An antibody Fv against a Mycena cytochrome b5 domain

The surface covered by our starting antibody was a patch of helices and loops where aromatic and aliphatic side chains lay alongside a few charged ones. It belonged to a cytochrome b5 heme-binding domain-containing protein from Mycena. None of these antibodies was made or assayed; every structure and binding effect was a prediction.

The target sequence was: MPTAGEKKYPLILPPPQQGINADLDARLSTLPVIRLGELTASDDEDLSHRTLVGLKGYVFDLTTMHKSFESDKPFRNYASKDISYALTKYSTLPEDVNVSGYNDLSPTELETLDNWVSVFLLRFAVVGTLAHTT

The starting Fv was: VH: EVQLQQSGAELVKPGASVKLSCKASGYTFTSYIMHWVKQRPGRGLEWIGRIIPIAGNTKYNLKFKSKATLTVDKPSSTAYMQLSSLTSEDSAVYYCARMPLLPPPNFDYWGQGTTLTVSS VL: QAVVTQESALTTSPGETVTLTCRSSTGAVTTRDNVNWVQEKPRHLFTGLIGGTSNRIPGVPARFSGSLIGNKAALTITGAQTEDEAIYFCALMSYYDTVFGGGTKLTVL

The two are predicted to dock like this:
Amino acid sequence: MPTAGEKKYPLILPPPQQGINADLDARLSTLPVIRLGELTASDDEDLSHRTLVGLKGYVFDLTTMHKSFESDKPFRNYASKDISYALTKYSTLPEDVNVSGYNDLSPTELETLDNWVSVFLLRFAVVGTLAHTT
Amino acid sequence: EVQLQQSGAELVKPGASVKLSCKASGYTFTSYIMHWVKQRPGRGLEWIGRIIPIAGNTKYNLKFKSKATLTVDKPSSTAYMQLSSLTSEDSAVYYCARMPLLPPPNFDYWGQGTTLTVSS
Amino acid sequence: QAVVTQESALTTSPGETVTLTCRSSTGAVTTRDNVNWVQEKPRHLFTGLIGGTSNRIPGVPARFSGSLIGNKAALTITGAQTEDEAIYFCALMSYYDTVFGGGTKLTVL
Repeated sequence: MPTAGEKKYPLILPPPQQGINADLDARLSTLPVIRLGELTASDDEDLSHRTLVGLKGYVFDLTTMHKSFESDKPFRNYASKDISYALTKYSTLPEDVNVSGYNDLSPTELETLDNWVSVFLLRFAVVGTLAHTT
Repeated sequence: EVQLQQSGAELVKPGASVKLSCKASGYTFTSYIMHWVKQRPGRGLEWIGRIIPIAGNTKYNLKFKSKATLTVDKPSSTAYMQLSSLTSEDSAVYYCARMPLLPPPNFDYWGQGTTLTVSS
Repeated sequence: QAVVTQESALTTSPGETVTLTCRSSTGAVTTRDNVNWVQEKPRHLFTGLIGGTSNRIPGVPARFSGSLIGNKAALTITGAQTEDEAIYFCALMSYYDTVFGGGTKLTVL
């Protein structure tokens, strides 16, 4: 259970973890395909479940960020969501999560999304892939 | 204590290039985005662009896309802005300002500014 | 591209409540614009005040508050003090685009 001594602002990503996604390209087809609706764990007051986040078709396990989800209400909107659009738009608005389709993103926005994926791949385990449609 | 220490004033001739620096201290450099802002008297503030140090990716205001180049040196916690093909329109005070890596966006700390004078 | 407009100057007195506004040429200002307010004091001393429309940045005095009023963003100083004499800029941060207003010079006499 998280304590009252959580981090202050700013929120800090965990450091890169060597090998966290070792051989991912080879393993990708063996990972579960997860539907958007299946990202949802128990409601936000119970963090005993894993916190999953979709990003550019990957499903990441962000459970190590659980303190940040408790200490920052706007960032908390990302839990159990596809955040591809929201993170690319640098937004925590509820209407910007679970936005399907990357076809509306500009080339610059797609580059930003790819950069976020690179950041996540170094820090969070990929536990599945996100289904095309929900 | 968070500090953004910018390089000193520059006096340069038209057509030259200049590289301005912003040295960060008192915080984890890769946990923040660095923005660059131009201020001319009577013209307010203009956003030039930003760089995300953790991955090195940039975004520019279209007006500055061919003028400014943003880079970082992570080991020294220093952000750089190179301005090319200088003209008198580039004479201004330039600021770096930090923003948390994770949304929501806010400008919390600013550098002291670097005065650039482009004189024929 | 949006033009962000602020009052050029306002005068208030110590202890008074003053409201500065920030308007966009493209339409009503909403929470999607993630409005920021920044204070500039003499010798280019910039300090962030408000982010995300209404969130006071840690360390900013409680007399500063941010809101949306009608179609505009607003910075309200409740009980203005002489040290609040400064130039105040708003910024609209719609996704990746950041647009600053022209700034409001606040005089406190």

Numbering ran sequentially along each chain, without an antibody scheme. The labels VH and VL marked binder residues, and all others were the target's. Each variant was built on the current lead and compared with it.

1. VH P103Y, in CDR-H3, decreased predicted affinity sharply. The proline had nestled among the target's Y78, L87, Y90, S91 and T92, and with tyrosine there, the antibody could not be placed reliably. A phenol ring was probably too large for a site that fitted a compact proline. The starting design remained the current lead.

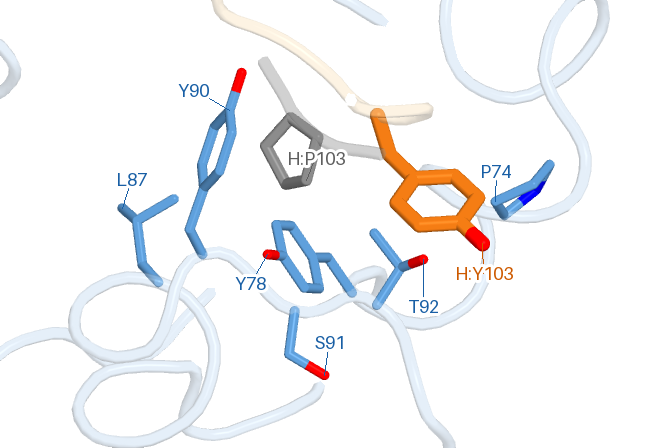
VH P103Y is laid onto the earlier pose, with the old side chain in gray, the new one in orange and target residues, including Y78, L87 and Y90, in blue. Here and below, any dashes link polar atoms that lie close in one sampled model; the text follows the consensus of the predictions, so the two can differ.

2. With VH P105L, further along the same loop, predicted affinity decreased. This proline had rested against target Y90, whereas the leucine variant had no dependable binding geometry. Proline rings stack well on aromatic faces and restrain the backbone, and leucine may have given up both advantages.

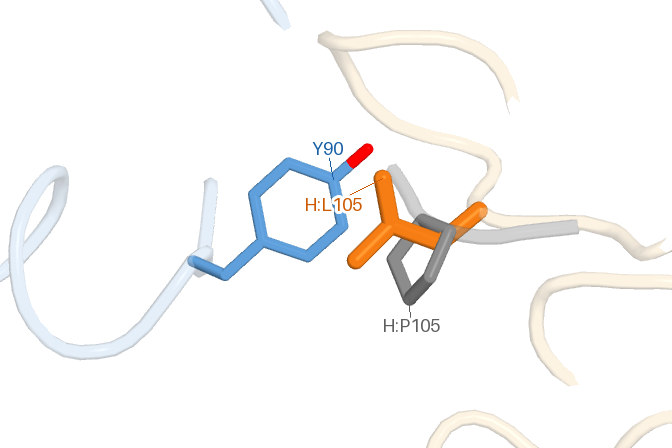
VH P105L is overlaid on the earlier pose beside target Y90.

3. VH P100T, also in CDR-H3, lowered predicted affinity. The original residue had hydrogen-bonded to target Y90 through its backbone; the variant's contacts were uncertain. Threonine has a backbone carbonyl too, so the loss may have come from a change in how the loop presented that group.

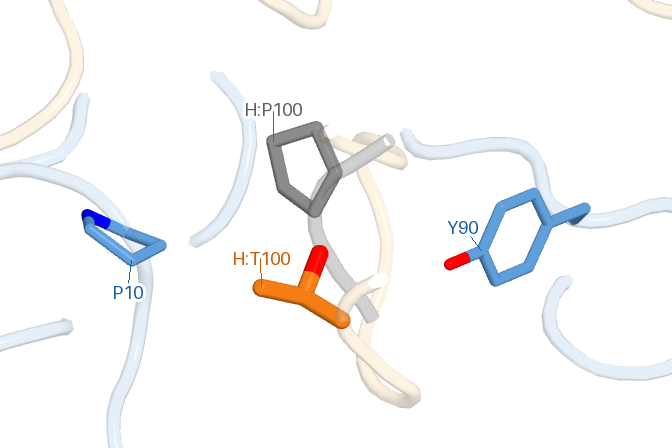
VH P100T is shown with target P10 and Y90.

4. In CDR-L1, VL R32N brought a large decrease in predicted affinity. The arginine had lain against target L93 and E95 and formed salt bridges with E95 and D96. No trustworthy pose emerged with asparagine, which was presumably too short and, being neutral, could not replace that charge pairing.

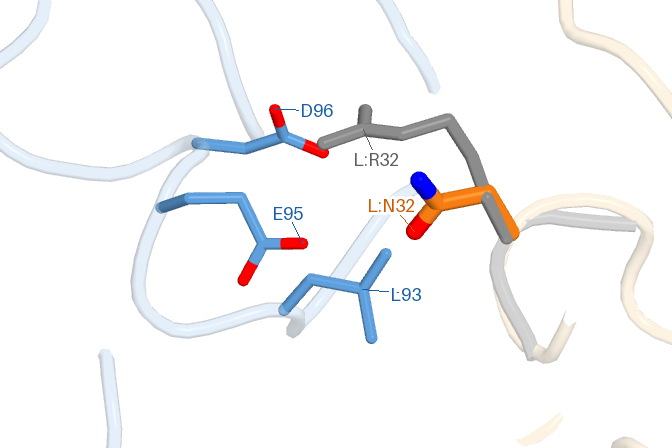
VL R32N is superimposed on the earlier pose with target L93, E95 and D96.

5. Predicted affinity fell steeply with VH P103T. The proline's snug seat between target Y78, L87 and Y90 gave way to an uncertain arrangement. Threonine is much smaller than tyrosine, so bulk alone could not explain both results. The ring's shape, or its hold on the backbone, seemed to matter.

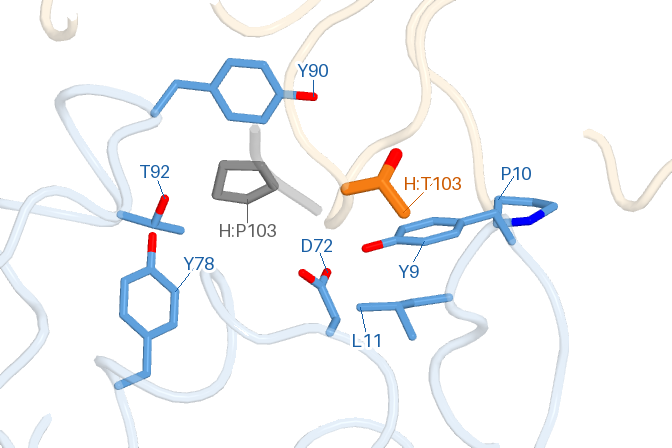
VH P103T is laid onto the earlier pose among target residues including Y78, Y90 and T92.

6. VL Y95G, in CDR-L3, left predicted affinity about the same. Tyrosine had leaned on target K89, while glycine only grazed K89 and Y90. The antibody shifted, so that VL Y96 gained contact with target Y90 and VH I33 lost it. The ring appeared dispensable, perhaps because its neighbor compensated. The substitution was not kept.

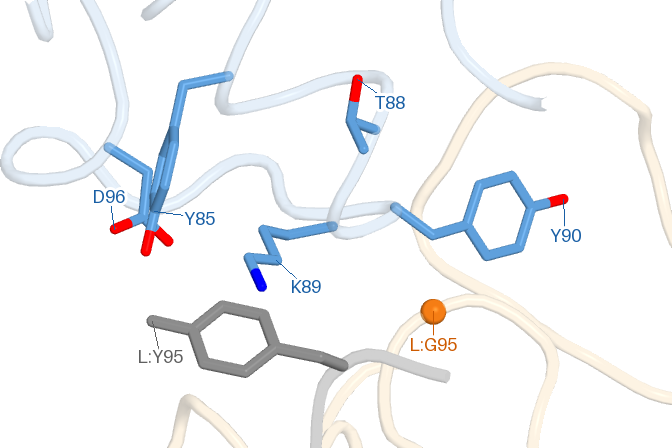
VL Y95G is shown with target residues including K89 and Y90.

7. At the same position, VL Y95K decreased predicted affinity greatly. The tyrosine's contact with target K89 was replaced by no well-defined interface. Since removing the side chain had been tolerated, the likelier problem was what lysine added: a positive charge beside another lysine.

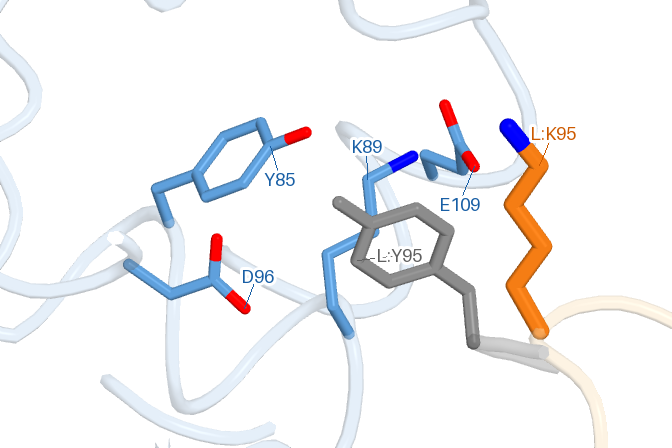
VL Y95K is shown with target Y85, K89, D96 and E109.

8. Back in CDR-H3, VH P103F produced a large drop in predicted affinity. Where proline had fitted against target Y78, L87 and the loop from Y90 to T92, phenylalanine yielded no reliable placement. Tyrosine's hydroxyl was therefore unlikely to have been the trouble, and hydrophobicity alone apparently could not stand in for proline.

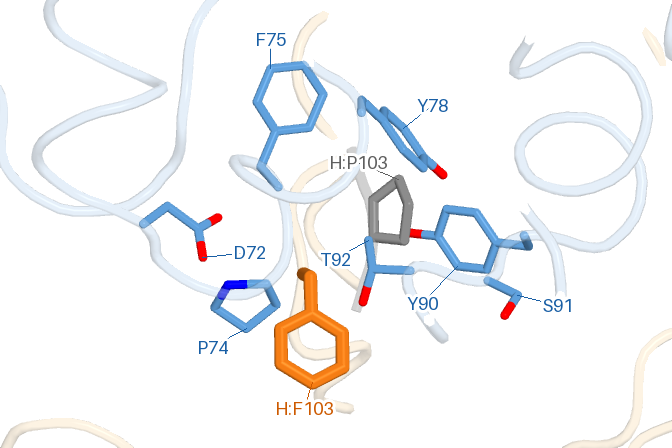
VH P103F is overlaid on the earlier pose with target residues including F75, Y78 and Y90.

9. Predicted affinity decreased with VH P105G. The ring that had touched target Y90 was gone, and the binding geometry became unclear. Both a larger side chain and none at all had now fallen short, suggesting that proline's particular shape or stiffness was useful here.

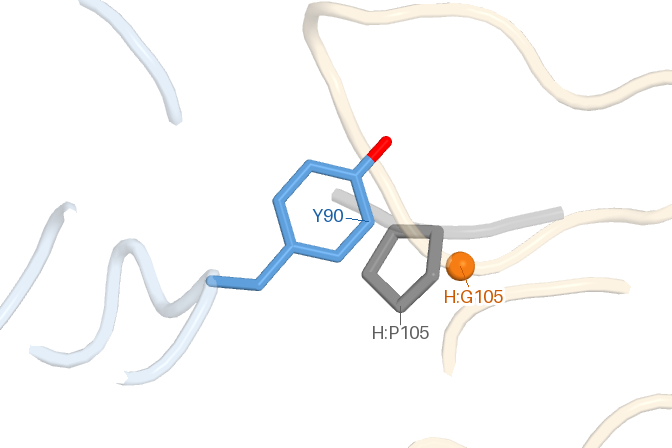
VH P105G is superimposed on the earlier pose next to target Y90.

10. VH L102F, in CDR-H3, made little difference to predicted affinity. Leucine had touched target L13, F75 and W116; phenylalanine kept these and also reached L11, L87 and F120. But the pose moved, separating VH P103 from target Y78 and breaking the salt bridge between VL R32 and target E95. Local gains plausibly cancelled against losses elsewhere, and the current lead kept its leucine.

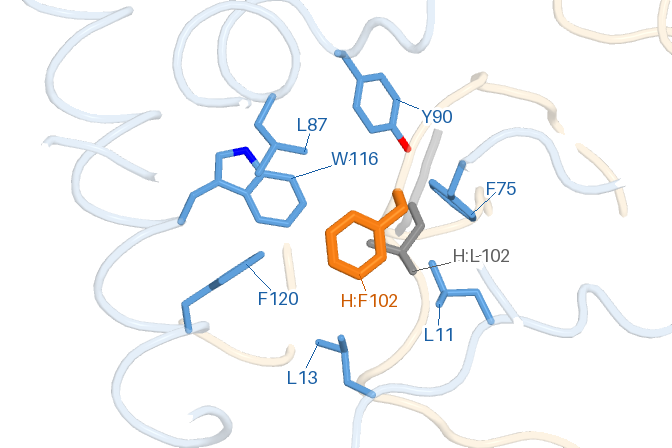
VH L102F is shown among target residues including L13, F75, W116 and F120.

11. With VL R32D, predicted affinity dropped markedly. Arginine had paired with target E95 and D96, and the aspartate variant had no credible pose. Repulsion between acids may have contributed, but neutral asparagine had also been very costly, so losing the long, positive side chain was the simpler explanation.

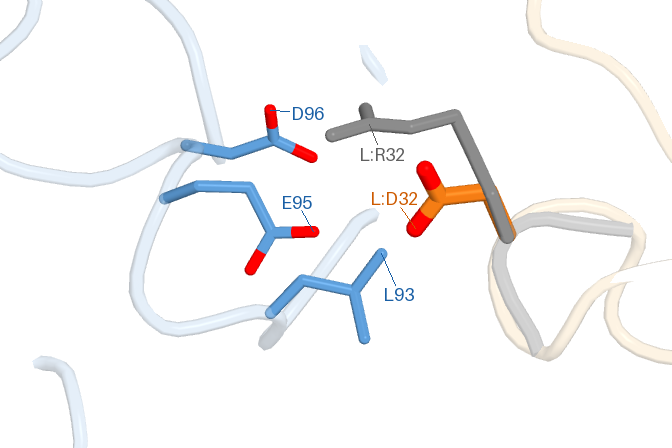
VL R32D is laid onto the earlier pose beside target L93, E95 and D96.

12. VL Y95R caused a steep decrease in predicted affinity. Tyrosine had sat against target K89, while arginine left the complex poorly defined. This echoed the lysine result and strengthened the inference that positive charge was unwelcome at this spot.

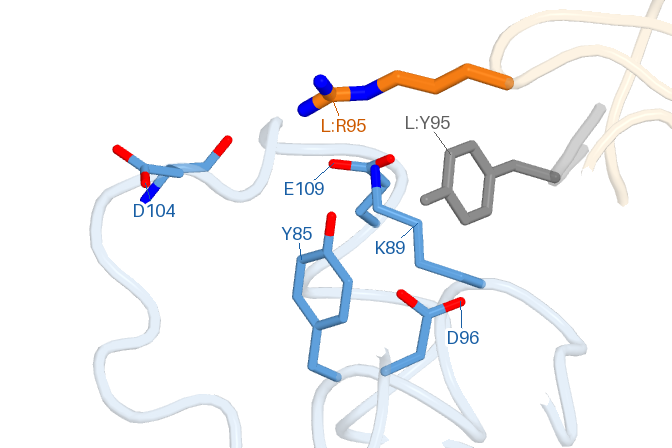
VL Y95R is overlaid on the earlier pose with target residues including Y85, K89 and D96.

13. Next door in CDR-L3, VL Y96E increased predicted affinity. Tyrosine had rested on target E109, and the glutamate now lay close to that same acidic residue. Like charges would ordinarily repel, so the contacts did not explain the gain. This variant became the current lead.

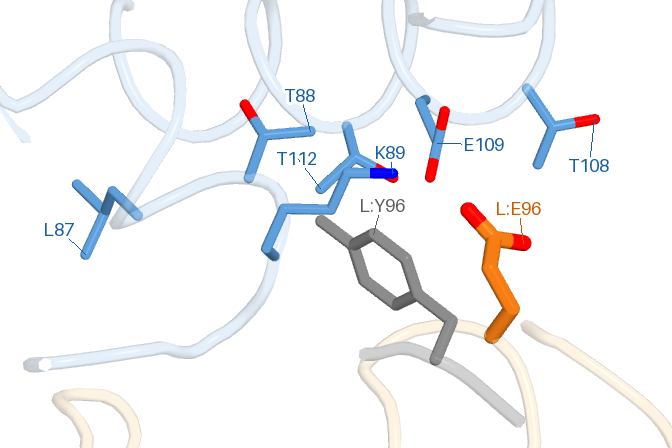
VL Y96E is shown with target residues including K89, E109 and T112.

14. On that background, VH L101R in CDR-H3 decreased predicted affinity sharply. Leucine had made hydrophobic contact with target L13 and W116; with arginine, no dependable complex emerged. Burying a charged group against those side chains was probably too costly, and the leucine stayed.

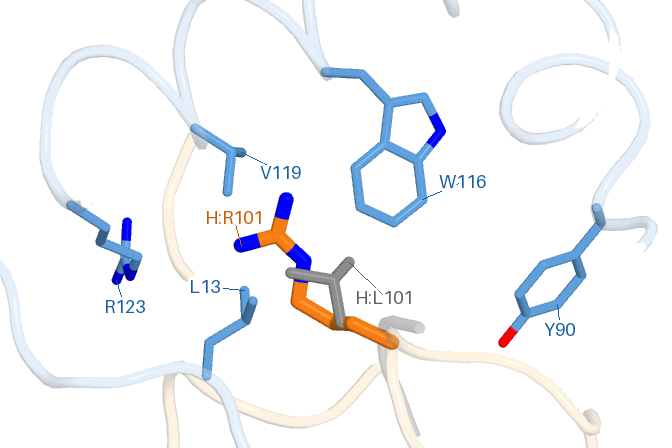
VH L101R is superimposed on the earlier pose with target residues including L13, W116 and R123.

15. VL P58G, in CDR-L2, gave a large increase in predicted affinity. In the current lead, the proline had touched target K7 and Y9, whereas glycine made no lasting contact. The antibody repositioned: VH I52 met target V119, and VL E96 hydrogen-bonded to target T112. Meanwhile VH L101 left target W116, and VH L102 left target L11 and L13. The benefit was probably indirect, with a looser hold on the target's N-terminal stretch allowing a better fit on the helices. The substitution was kept.

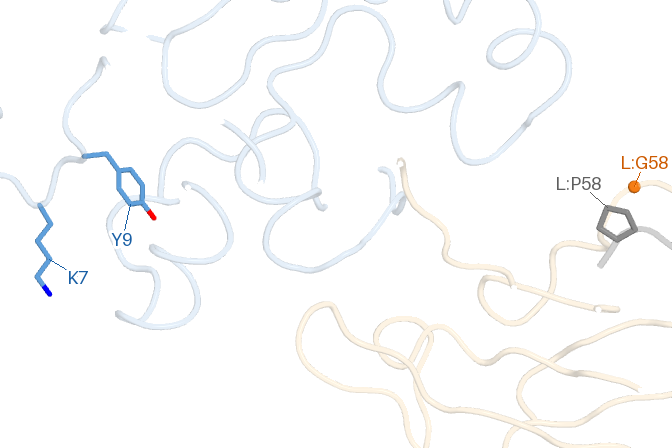
VL P58G is shown with target K7 and Y9.

The best design overall carried VL P58G + VL Y96E, and its predicted affinity was far above that of the start.

Its sequence was: VH: EVQLQQSGAELVKPGASVKLSCKASGYTFTSYIMHWVKQRPGRGLEWIGRIIPIAGNTKYNLKFKSKATLTVDKPSSTAYMQLSSLTSEDSAVYYCARMPLLPPPNFDYWGQGTTLTVSS VL: QAVVTQESALTTSPGETVTLTCRSSTGAVTTRDNVNWVQEKPRHLFTGLIGGTSNRIGGVPARFSGSLIGNKAALTITGAQTEDEAIYFCALMSYEDTVFGGGTKLTVL

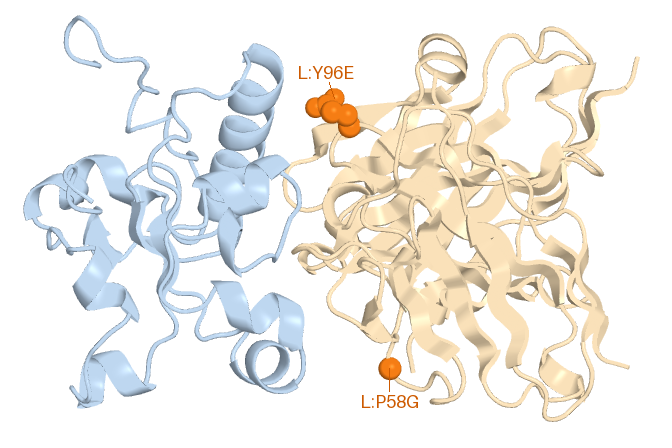
The whole final complex is shown with the target in pale blue, the binder in pale orange and the substitutions VL P58G + VL Y96E as orange spheres.

So what did this target want? In the confidently modelled final complex, CDR-H3 covered a largely aromatic patch. VH P103 sat among target Y78, L87, Y90, T92 and W116, with VH P104 on P74 and VH P105 on Y90. VH L101 met target V119, and VH L102 met F75 and F120. VH I52 and VH I54 extended the contact along the helix bearing V119, L122 and R123. From the light chain, VL R32 paired with target D96, VL N34 hydrogen-bonded to the Y90 backbone, and VL Y95 lay against Y90, T112 and W116.

The predictions favored keeping the rigid rings of VH P100, VH P105 and especially VH P103, hydrophobic side chains at VH 101 and VH 102, and a long, positive one at VL 32. They also favored glutamate at VL 96 and, in its company, glycine at VL 58. They argued against positive charge at VL 95 or VH 101, and offered no reward for extra bulk at VH 102.